# Substitutions in a minibinder against a HigA antidote protein

The target was a HigA family addiction module antidote protein from Coriobacteriia.

Target sequence: MLIVSRKPTHPGEVLREEFMPDFGLSVAQLAKRLSVSRQSVNELVRERRAVSPDMALRLARLFGTSPQYWLNLQRNVDLWDSLDLGRASIEGIEPLPLCEMG

Starting minibinder sequence: SYMEGKRLVREGVRLFLEARQRGEEPPFGEILRIADRLDEIAQEIAADPEHSEDLYDLAERLRLLVRENQ

Predicted complex (target, then binder):
Amino acid sequence: MLIVSRKPTHPGEVLREEFMPDFGLSVAQLAKRLSVSRQSVNELVRERRAVSPDMALRLARLFGTSPQYWLNLQRNVDLWDSLDLGRASIEGIEPLPLCEMG
Amino acid sequence: SYMEGKRLVREGVRLFLEARQRGEEPPFGEILRIADRLDEIAQEIAADPEHSEDLYDLAERLRLLVRENQ
Repeated sequence: MLIVSRKPTHPGEVLREEFMPDFGLSVAQLAKRLSVSRQSVNELVRERRAVSPDMALRLARLFGTSPQYWLNLQRNVDLWDSLDLGRASIEGIEPLPLCEMG
Repeated sequence: SYMEGKRLVREGVRLFLEARQRGEEPPFGEILRIADRLDEIAQEIAADPEHSEDLYDLAERLRLLVRENQ
């Protein structure tokens, strides 16, 4: 039932801790290079904003990753957050029996 | 040690980024060997389960970086 046993690392932490330091990028410089607002980057690196598909494409272009890399990281966070908030309701859903499905 | 593991994950990401900056193929084999080394360290520090599990997670994140960028 549970597919995530530990809180996954937010893509904003990965960006802040692993990608930005090697290029000496501040929030302002990253925002400029990505052509997005400083607020958007600040909220992302503070883990208060999700990586959208648009942001994933921009990060992929800038850093030479795939956009899927960033979206996979975000998907893990979204699954964790959803389970954390709705565990009882989700776990209360009765799976369809195999023979009823045919 | 745990801190050795943290330095290794940064080395793996750095290898990727530097190759991309040079317009070269990242050294995916070396990055995967780093991920394997992280697993080994995680096993060596199993008595500290929080840090051990963190290193297993970091190894899988390096493998994701490789898998999604080949």

All structures and all changes in binding described here were computed, with none measured in an experiment.

1. The first variant combined V13R and Q21I in the binder's first helix, and the modelled interface deteriorated. In the starting design, V13 lay against target E18 and F19, and Q21 against target F23. The variant could not be placed reliably, and neither substitution could be blamed alone. The starting design remained the parent.

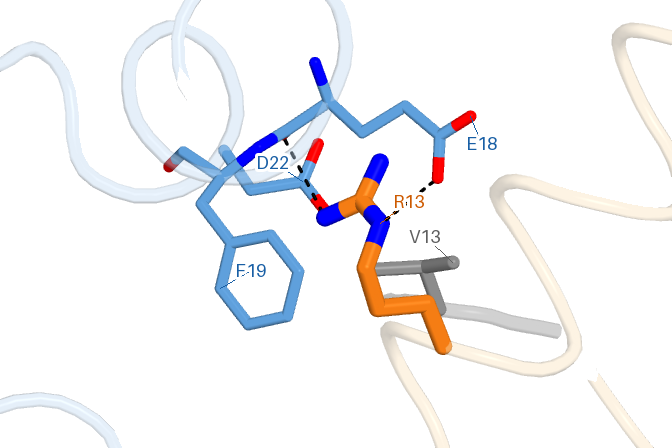
V13R is shown with the old side chain in gray, the new one in orange, and target E18, F19 and D22 in blue. Only one of the repeated predictions is pictured each time, with dashes for its possible hydrogen bonds; the text follows the consensus of the predictions, so the two can differ.

2. With V13D alone, the modelled interaction got weaker. Aspartate put a negative charge where valine had met target E18 and F19. No dependable binding geometry emerged, but repulsion from the glutamate and loss of nonpolar contact with the phenylalanine were plausible causes.

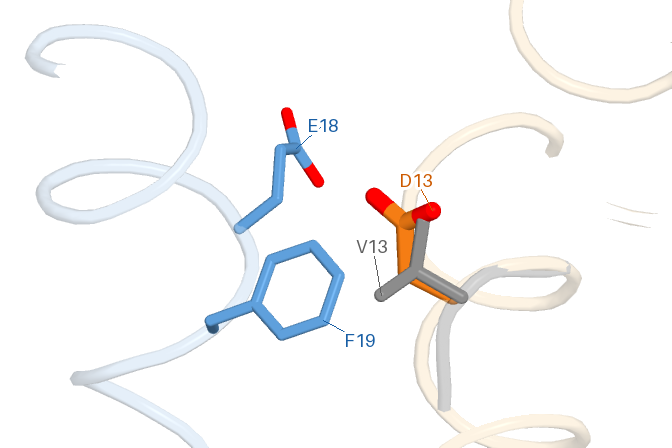
V13D is overlaid on the parent's pose beside target E18 and F19.

3. D57E, in the binder's third helix, was expected to reduce affinity. The parent's aspartate formed a salt bridge with target R6, whereas the variant's placement was uncertain. Glutamate keeps the charge and adds a methylene group, so side-chain length may have mattered here.

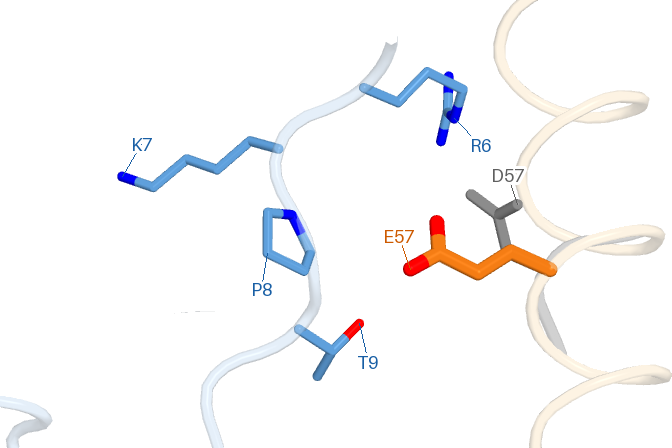
D57E is overlaid on the parent's pose near target R6, K7, P8 and T9.

4. Pairing V13A with E68T had a negative predicted effect. Alanine shortened the side chain facing target E18 and F19. Near the end of the third helix, binder E68 had rested on target Y69 and hydrogen-bonded to target N72 and, through its backbone, to target S66. Without a reliable model of the complex, it was unclear which contacts suffered.

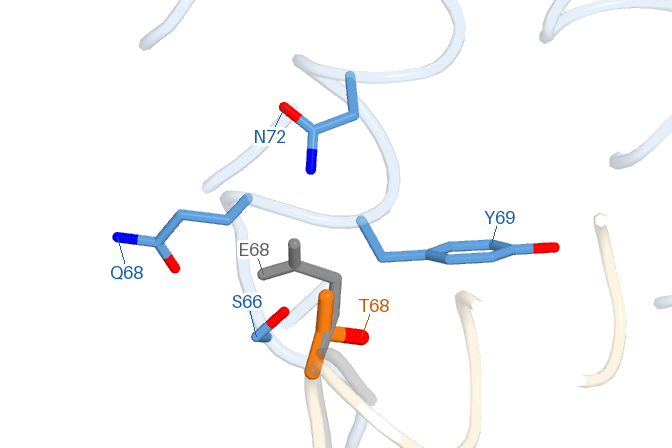
E68T is superimposed on the parent's pose with target S66, Q68, Y69 and N72.

5. D54N, in the third helix, left predicted binding about the same. The aspartate's salt bridge with target R6 gave way to a glancing contact from neutral asparagine. That bridge seemed dispensable, perhaps because binder D57 also paired with the same arginine. The substitution was not kept.

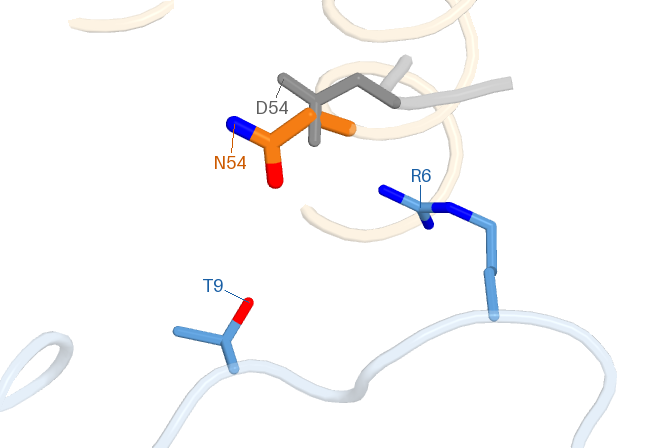
D54N appears beside target R6 and T9.

6. With L58K, also in the third helix, the modelled interface improved greatly. Leucine had made no consistent contact with the target, and lysine only grazed target E18. A positive charge may have suited this acidic neighborhood, although so faint a contact did not explain the size of the gain. This variant became the parent.

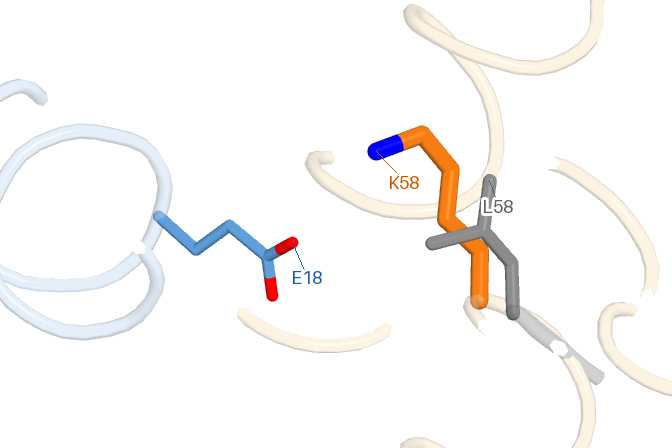
L58K is drawn next to target E18.

7. V13N and K58Y together made the modelled interaction much weaker. Asparagine put a polar amide where valine had touched target E18 and F19, while tyrosine removed the positive charge near that same glutamate. Either could have been costly, and the variant had no well-defined placement to help distinguish them.

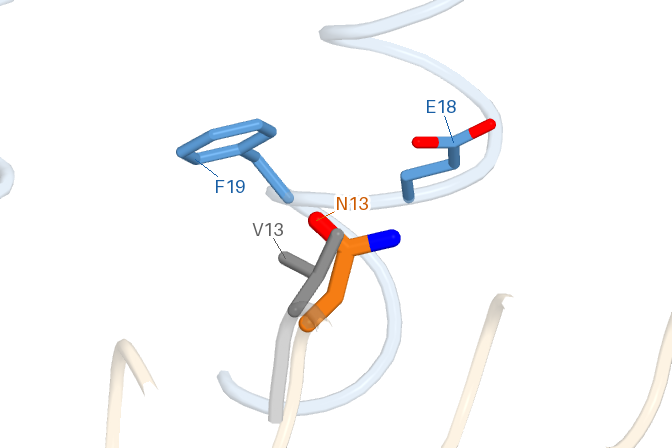
V13N is laid over the parent's pose with target E18 and F19.

8. The predicted effect of R10K with R20V, both in the first helix, was negative. Binder R10 had leaned on target P21 and formed a salt bridge with target D22, but lysine only brushed target E17 and D22. Valine at position 20 still touched target G64 but lost arginine's hydrogen bond to its backbone. Either lost polar interaction might have contributed.

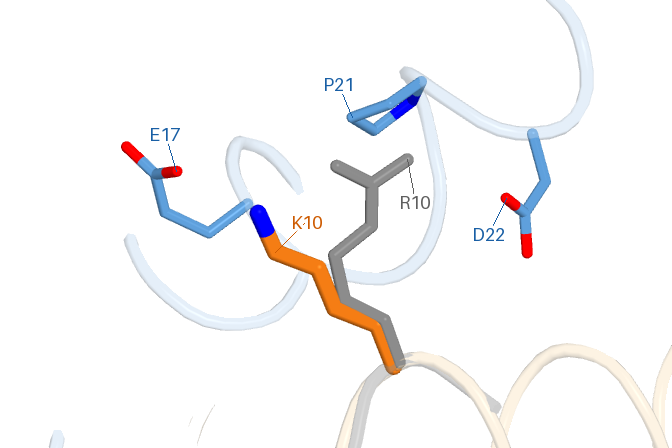
R10K is shown among target E17, P21 and D22.

9. E53K and E68Y, toward opposite ends of the third helix, produced no clear change in expected affinity. Binder K53 settled against target R6, which glutamate had only skimmed. Binder Y68 lay against target Q68 and Y69 without the former hydrogen bonds to target S66 and N72, while binder R61 gained one to target T9. Gains and losses may have cancelled, and the parent was retained.

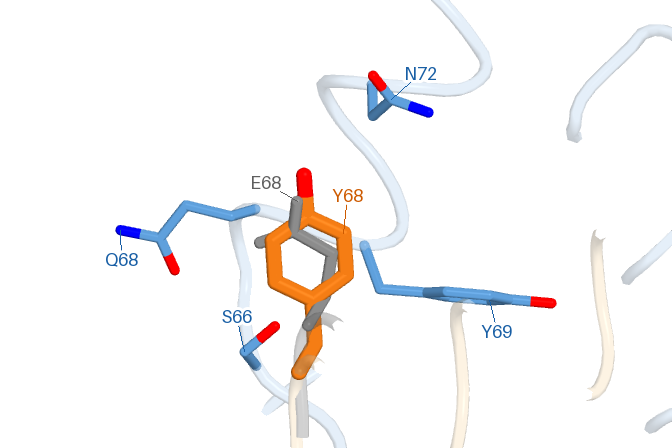
E68Y appears with target S66, Q68, Y69 and N72.

10. When V13K was combined with F16H, the modelled interface deteriorated sharply. These first-helix positions had offered a nonpolar surface, V13 to target E18 and F19, and F16 to the target's loop at G64 and T65. The variant found no convincing docking arrangement. Making that surface more polar probably hurt, though the substitutions' shares were unknown.

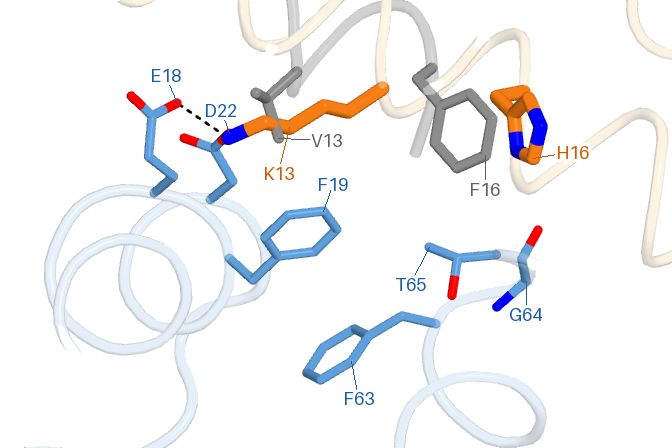
V13K and F16H are drawn with target E18, F19, D22, F63, G64 and T65.

11. L65E was expected to reduce affinity greatly. In the parent, this third-helix leucine sat against the ring of target Y69. The variant's position could not be established, but covering a carboxylate without a compensating partner is costly, which suggested that the site needed a hydrophobic side chain.

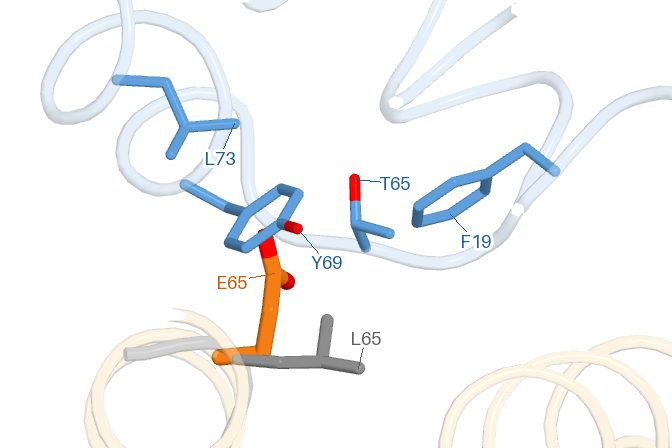
L65E is overlaid on the parent's pose near target F19, T65, Y69 and L73.

12. R61I, in the third helix, made the modelled interaction much stronger. Arginine had lain against target T9, V14 and L73 and formed a salt bridge with target E18. Isoleucine gave up the bridge, kept contact with target V14 and L73, and made a backbone hydrogen bond to target Y69. Elsewhere, binder R10 gained contact with target E18, and binder K58 formed a salt bridge with target E13. A compact hydrophobic residue probably suited this nonpolar patch better and may have let its neighbors settle. The new parent carried L58K and R61I.

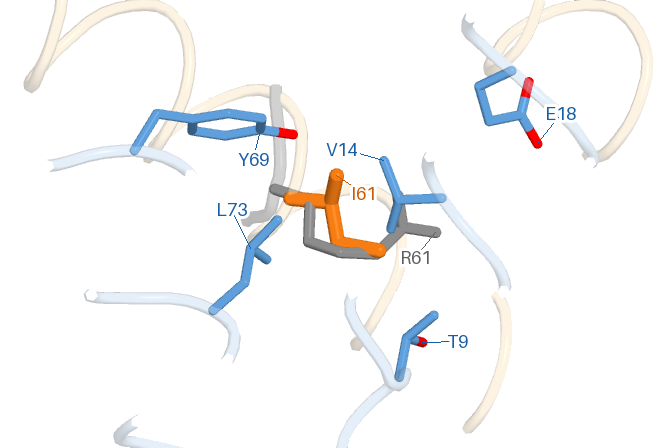
R61I is shown among target T9, V14, E18, Y69 and L73.

13. N69T, near the binder's C terminus, had a negative predicted effect. Asparagine had touched target T65 and hydrogen-bonded to the backbone of target S66, whereas threonine only skimmed that loop. Binder Q21 also lost contact with target F23. The shorter, branched side chain apparently could not reach the backbone as the amide had.

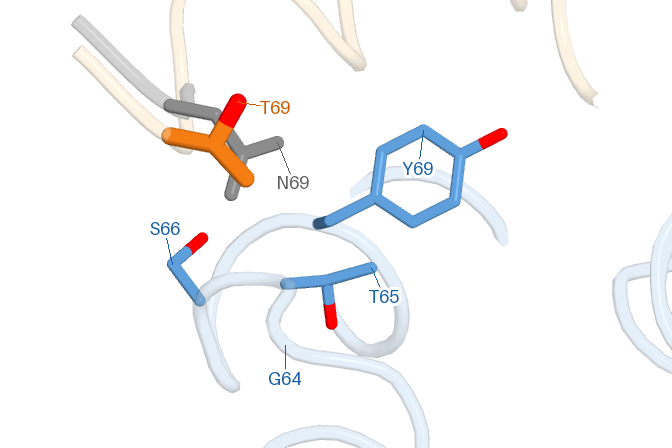
N69T appears beside target G64, T65, S66 and Y69.

14. With I61Y and L64S, the modelled interface deteriorated severely. Binder I61 had fitted against target V14 and L73, and binder L64, a helical turn away, against target Y69, N72 and L73. Tyrosine may have been too bulky, or serine too small and polar, but there was no trustworthy complex in which to check either idea.

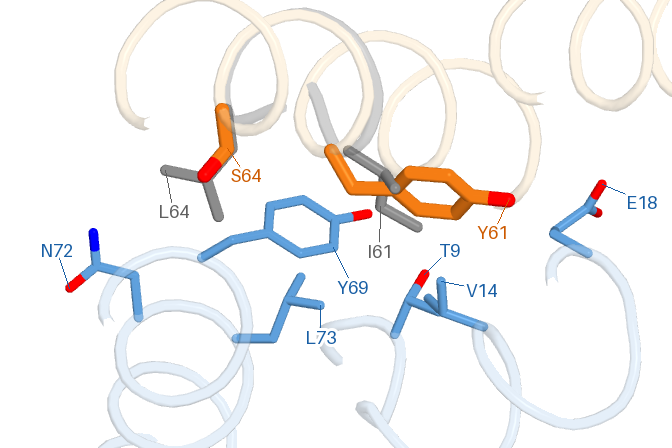
I61Y and L64S are drawn with target T9, V14, E18, Y69, N72 and L73.

15. The predicted effect of L17F, in the first helix, was strongly negative. Leucine had nestled among target F19, F23 and F63, and phenylalanine lost the contact with F19. Binder Q21 also left target F23, while binder E53 and D57 gained contacts with target R6. The larger, rigid ring seemed to fit the aromatic cluster poorly and may have shifted the binder.

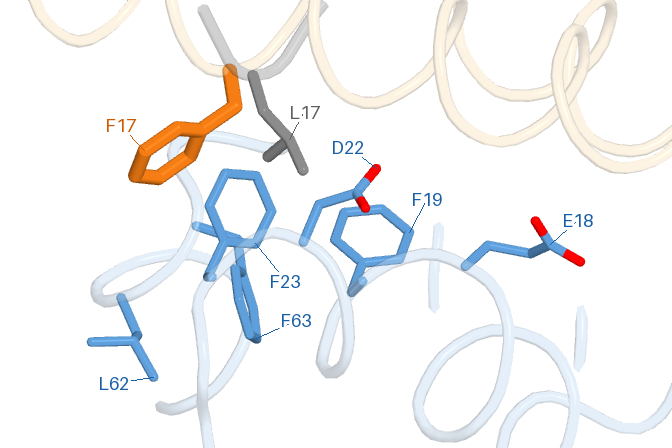
L17F is shown with target E18, F19, D22, F23, L62 and F63.

16. L64E together with N69S weakened the modelled interaction. Binder E64 still touched target Y69 and N72 and added a hydrogen bond to the latter, but it lost leucine's contact with target L73. Binder S69 had no lasting hold on the target's loop at T65 and S66. The new bond apparently did not make up for these losses.

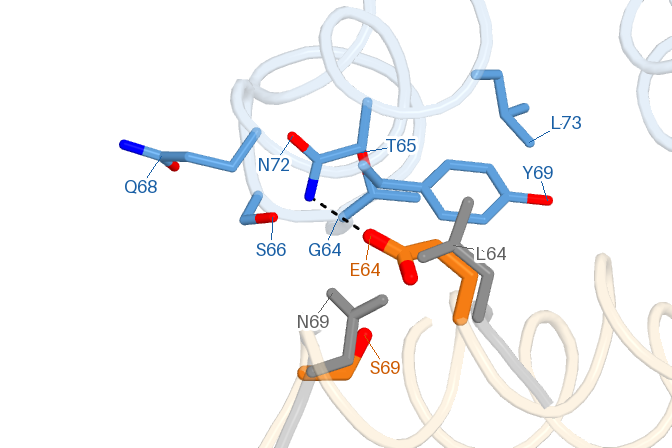
L64E and N69S appear with target G64, T65, S66, Q68, Y69, N72 and L73.

17. The binder substitutions E18R and E68S were expected to enhance affinity. Position 18, in the first helix, had no regular target contact before or after. Binder S68 preserved the backbone hydrogen bond to target S66, the contact with target Y69 and the hydrogen bond to target N72, losing only contact with target Q68. The contacts did not explain the gain, though a less negative binder may have suited the target's acidic patch. Both substitutions passed into the parent, with neither credited alone.

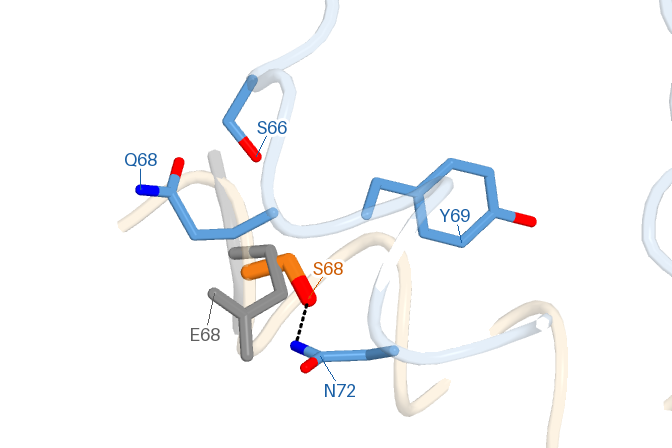
E68S is drawn beside target S66, Q68, Y69 and N72.

18. Y56F, in the third helix, had an essentially neutral predicted effect. Tyrosine had rested against target R6, while phenylalanine, lacking the hydroxyl, made no persistent contact. Binder R10 also lost a backbone hydrogen bond to target E18. Neither interaction appeared to contribute much, and the parent stayed unchanged.

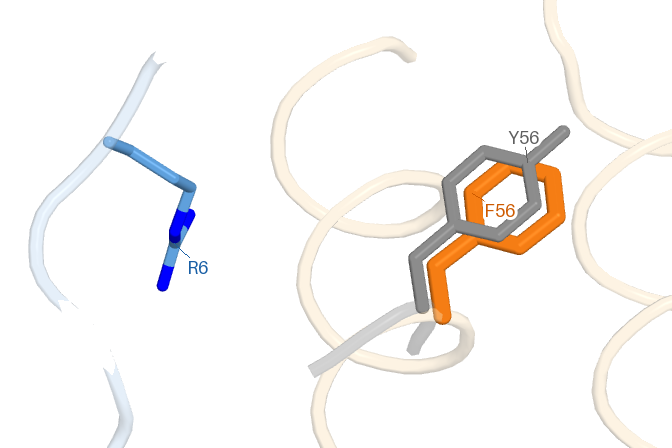
Y56F is shown near target R6.

19. With Y56R, the modelled interaction was about as strong as the parent's. The contact with target R6 disappeared, as did binder R10's backbone hydrogen bond to target E18 and binder N69's contact with target T65. Tolerance of both phenylalanine and arginine suggested that position 56 was peripheral. This substitution was not carried forward.

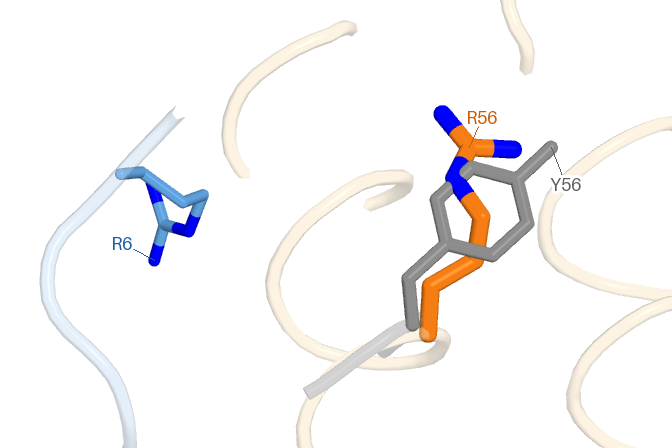
Y56R appears alongside target R6.

The best design overall was variant 17, which carried E18R, L58K, R61I and E68S and had a far better modelled interface than the starting design.

Final sequence: SYMEGKRLVREGVRLFLRARQRGEEPPFGEILRIADRLDEIAQEIAADPEHSEDLYDKAEILRLLVRSNQ

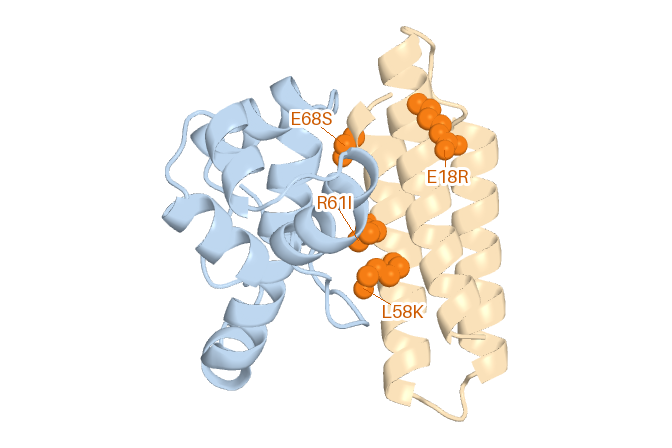
The whole final complex is shown with the target in pale blue, the binder in pale orange, and side chains that differ from the start as orange spheres.

Against this target, the predictions favored a closely fitted hydrophobic center supplied by the binder's first and third helices. The clearest preferences were for isoleucine at 61 against target V14 and L73, leucine at 17 among target F19, F23 and F63, leucine at 65 on target Y69, and valine at 13 beside target E18 and F19. Binder F16 and L64 extended this surface, though they were changed only alongside other residues.

Around that center, the predictions favored positive residues facing the target's acidic helix, with binder K58 paired to target E13 and binder R10 and R14 to target D22. They also preferred polar groups of suitable reach: aspartate at 57 for target R6 and asparagine at 69 for the backbone of target S66. Binder R20 hydrogen-bonded to the backbone of target G64, and serine sufficed at 68 for the bond to target N72. Binder positions 54 and 56 tolerated the substitutions tried.

The changes to avoid, as modelled, were acidic residues at binder positions 13 and 65, an aromatic ring at 17 and possibly at 61, and seemingly mild swaps that altered reach at 57 or 69.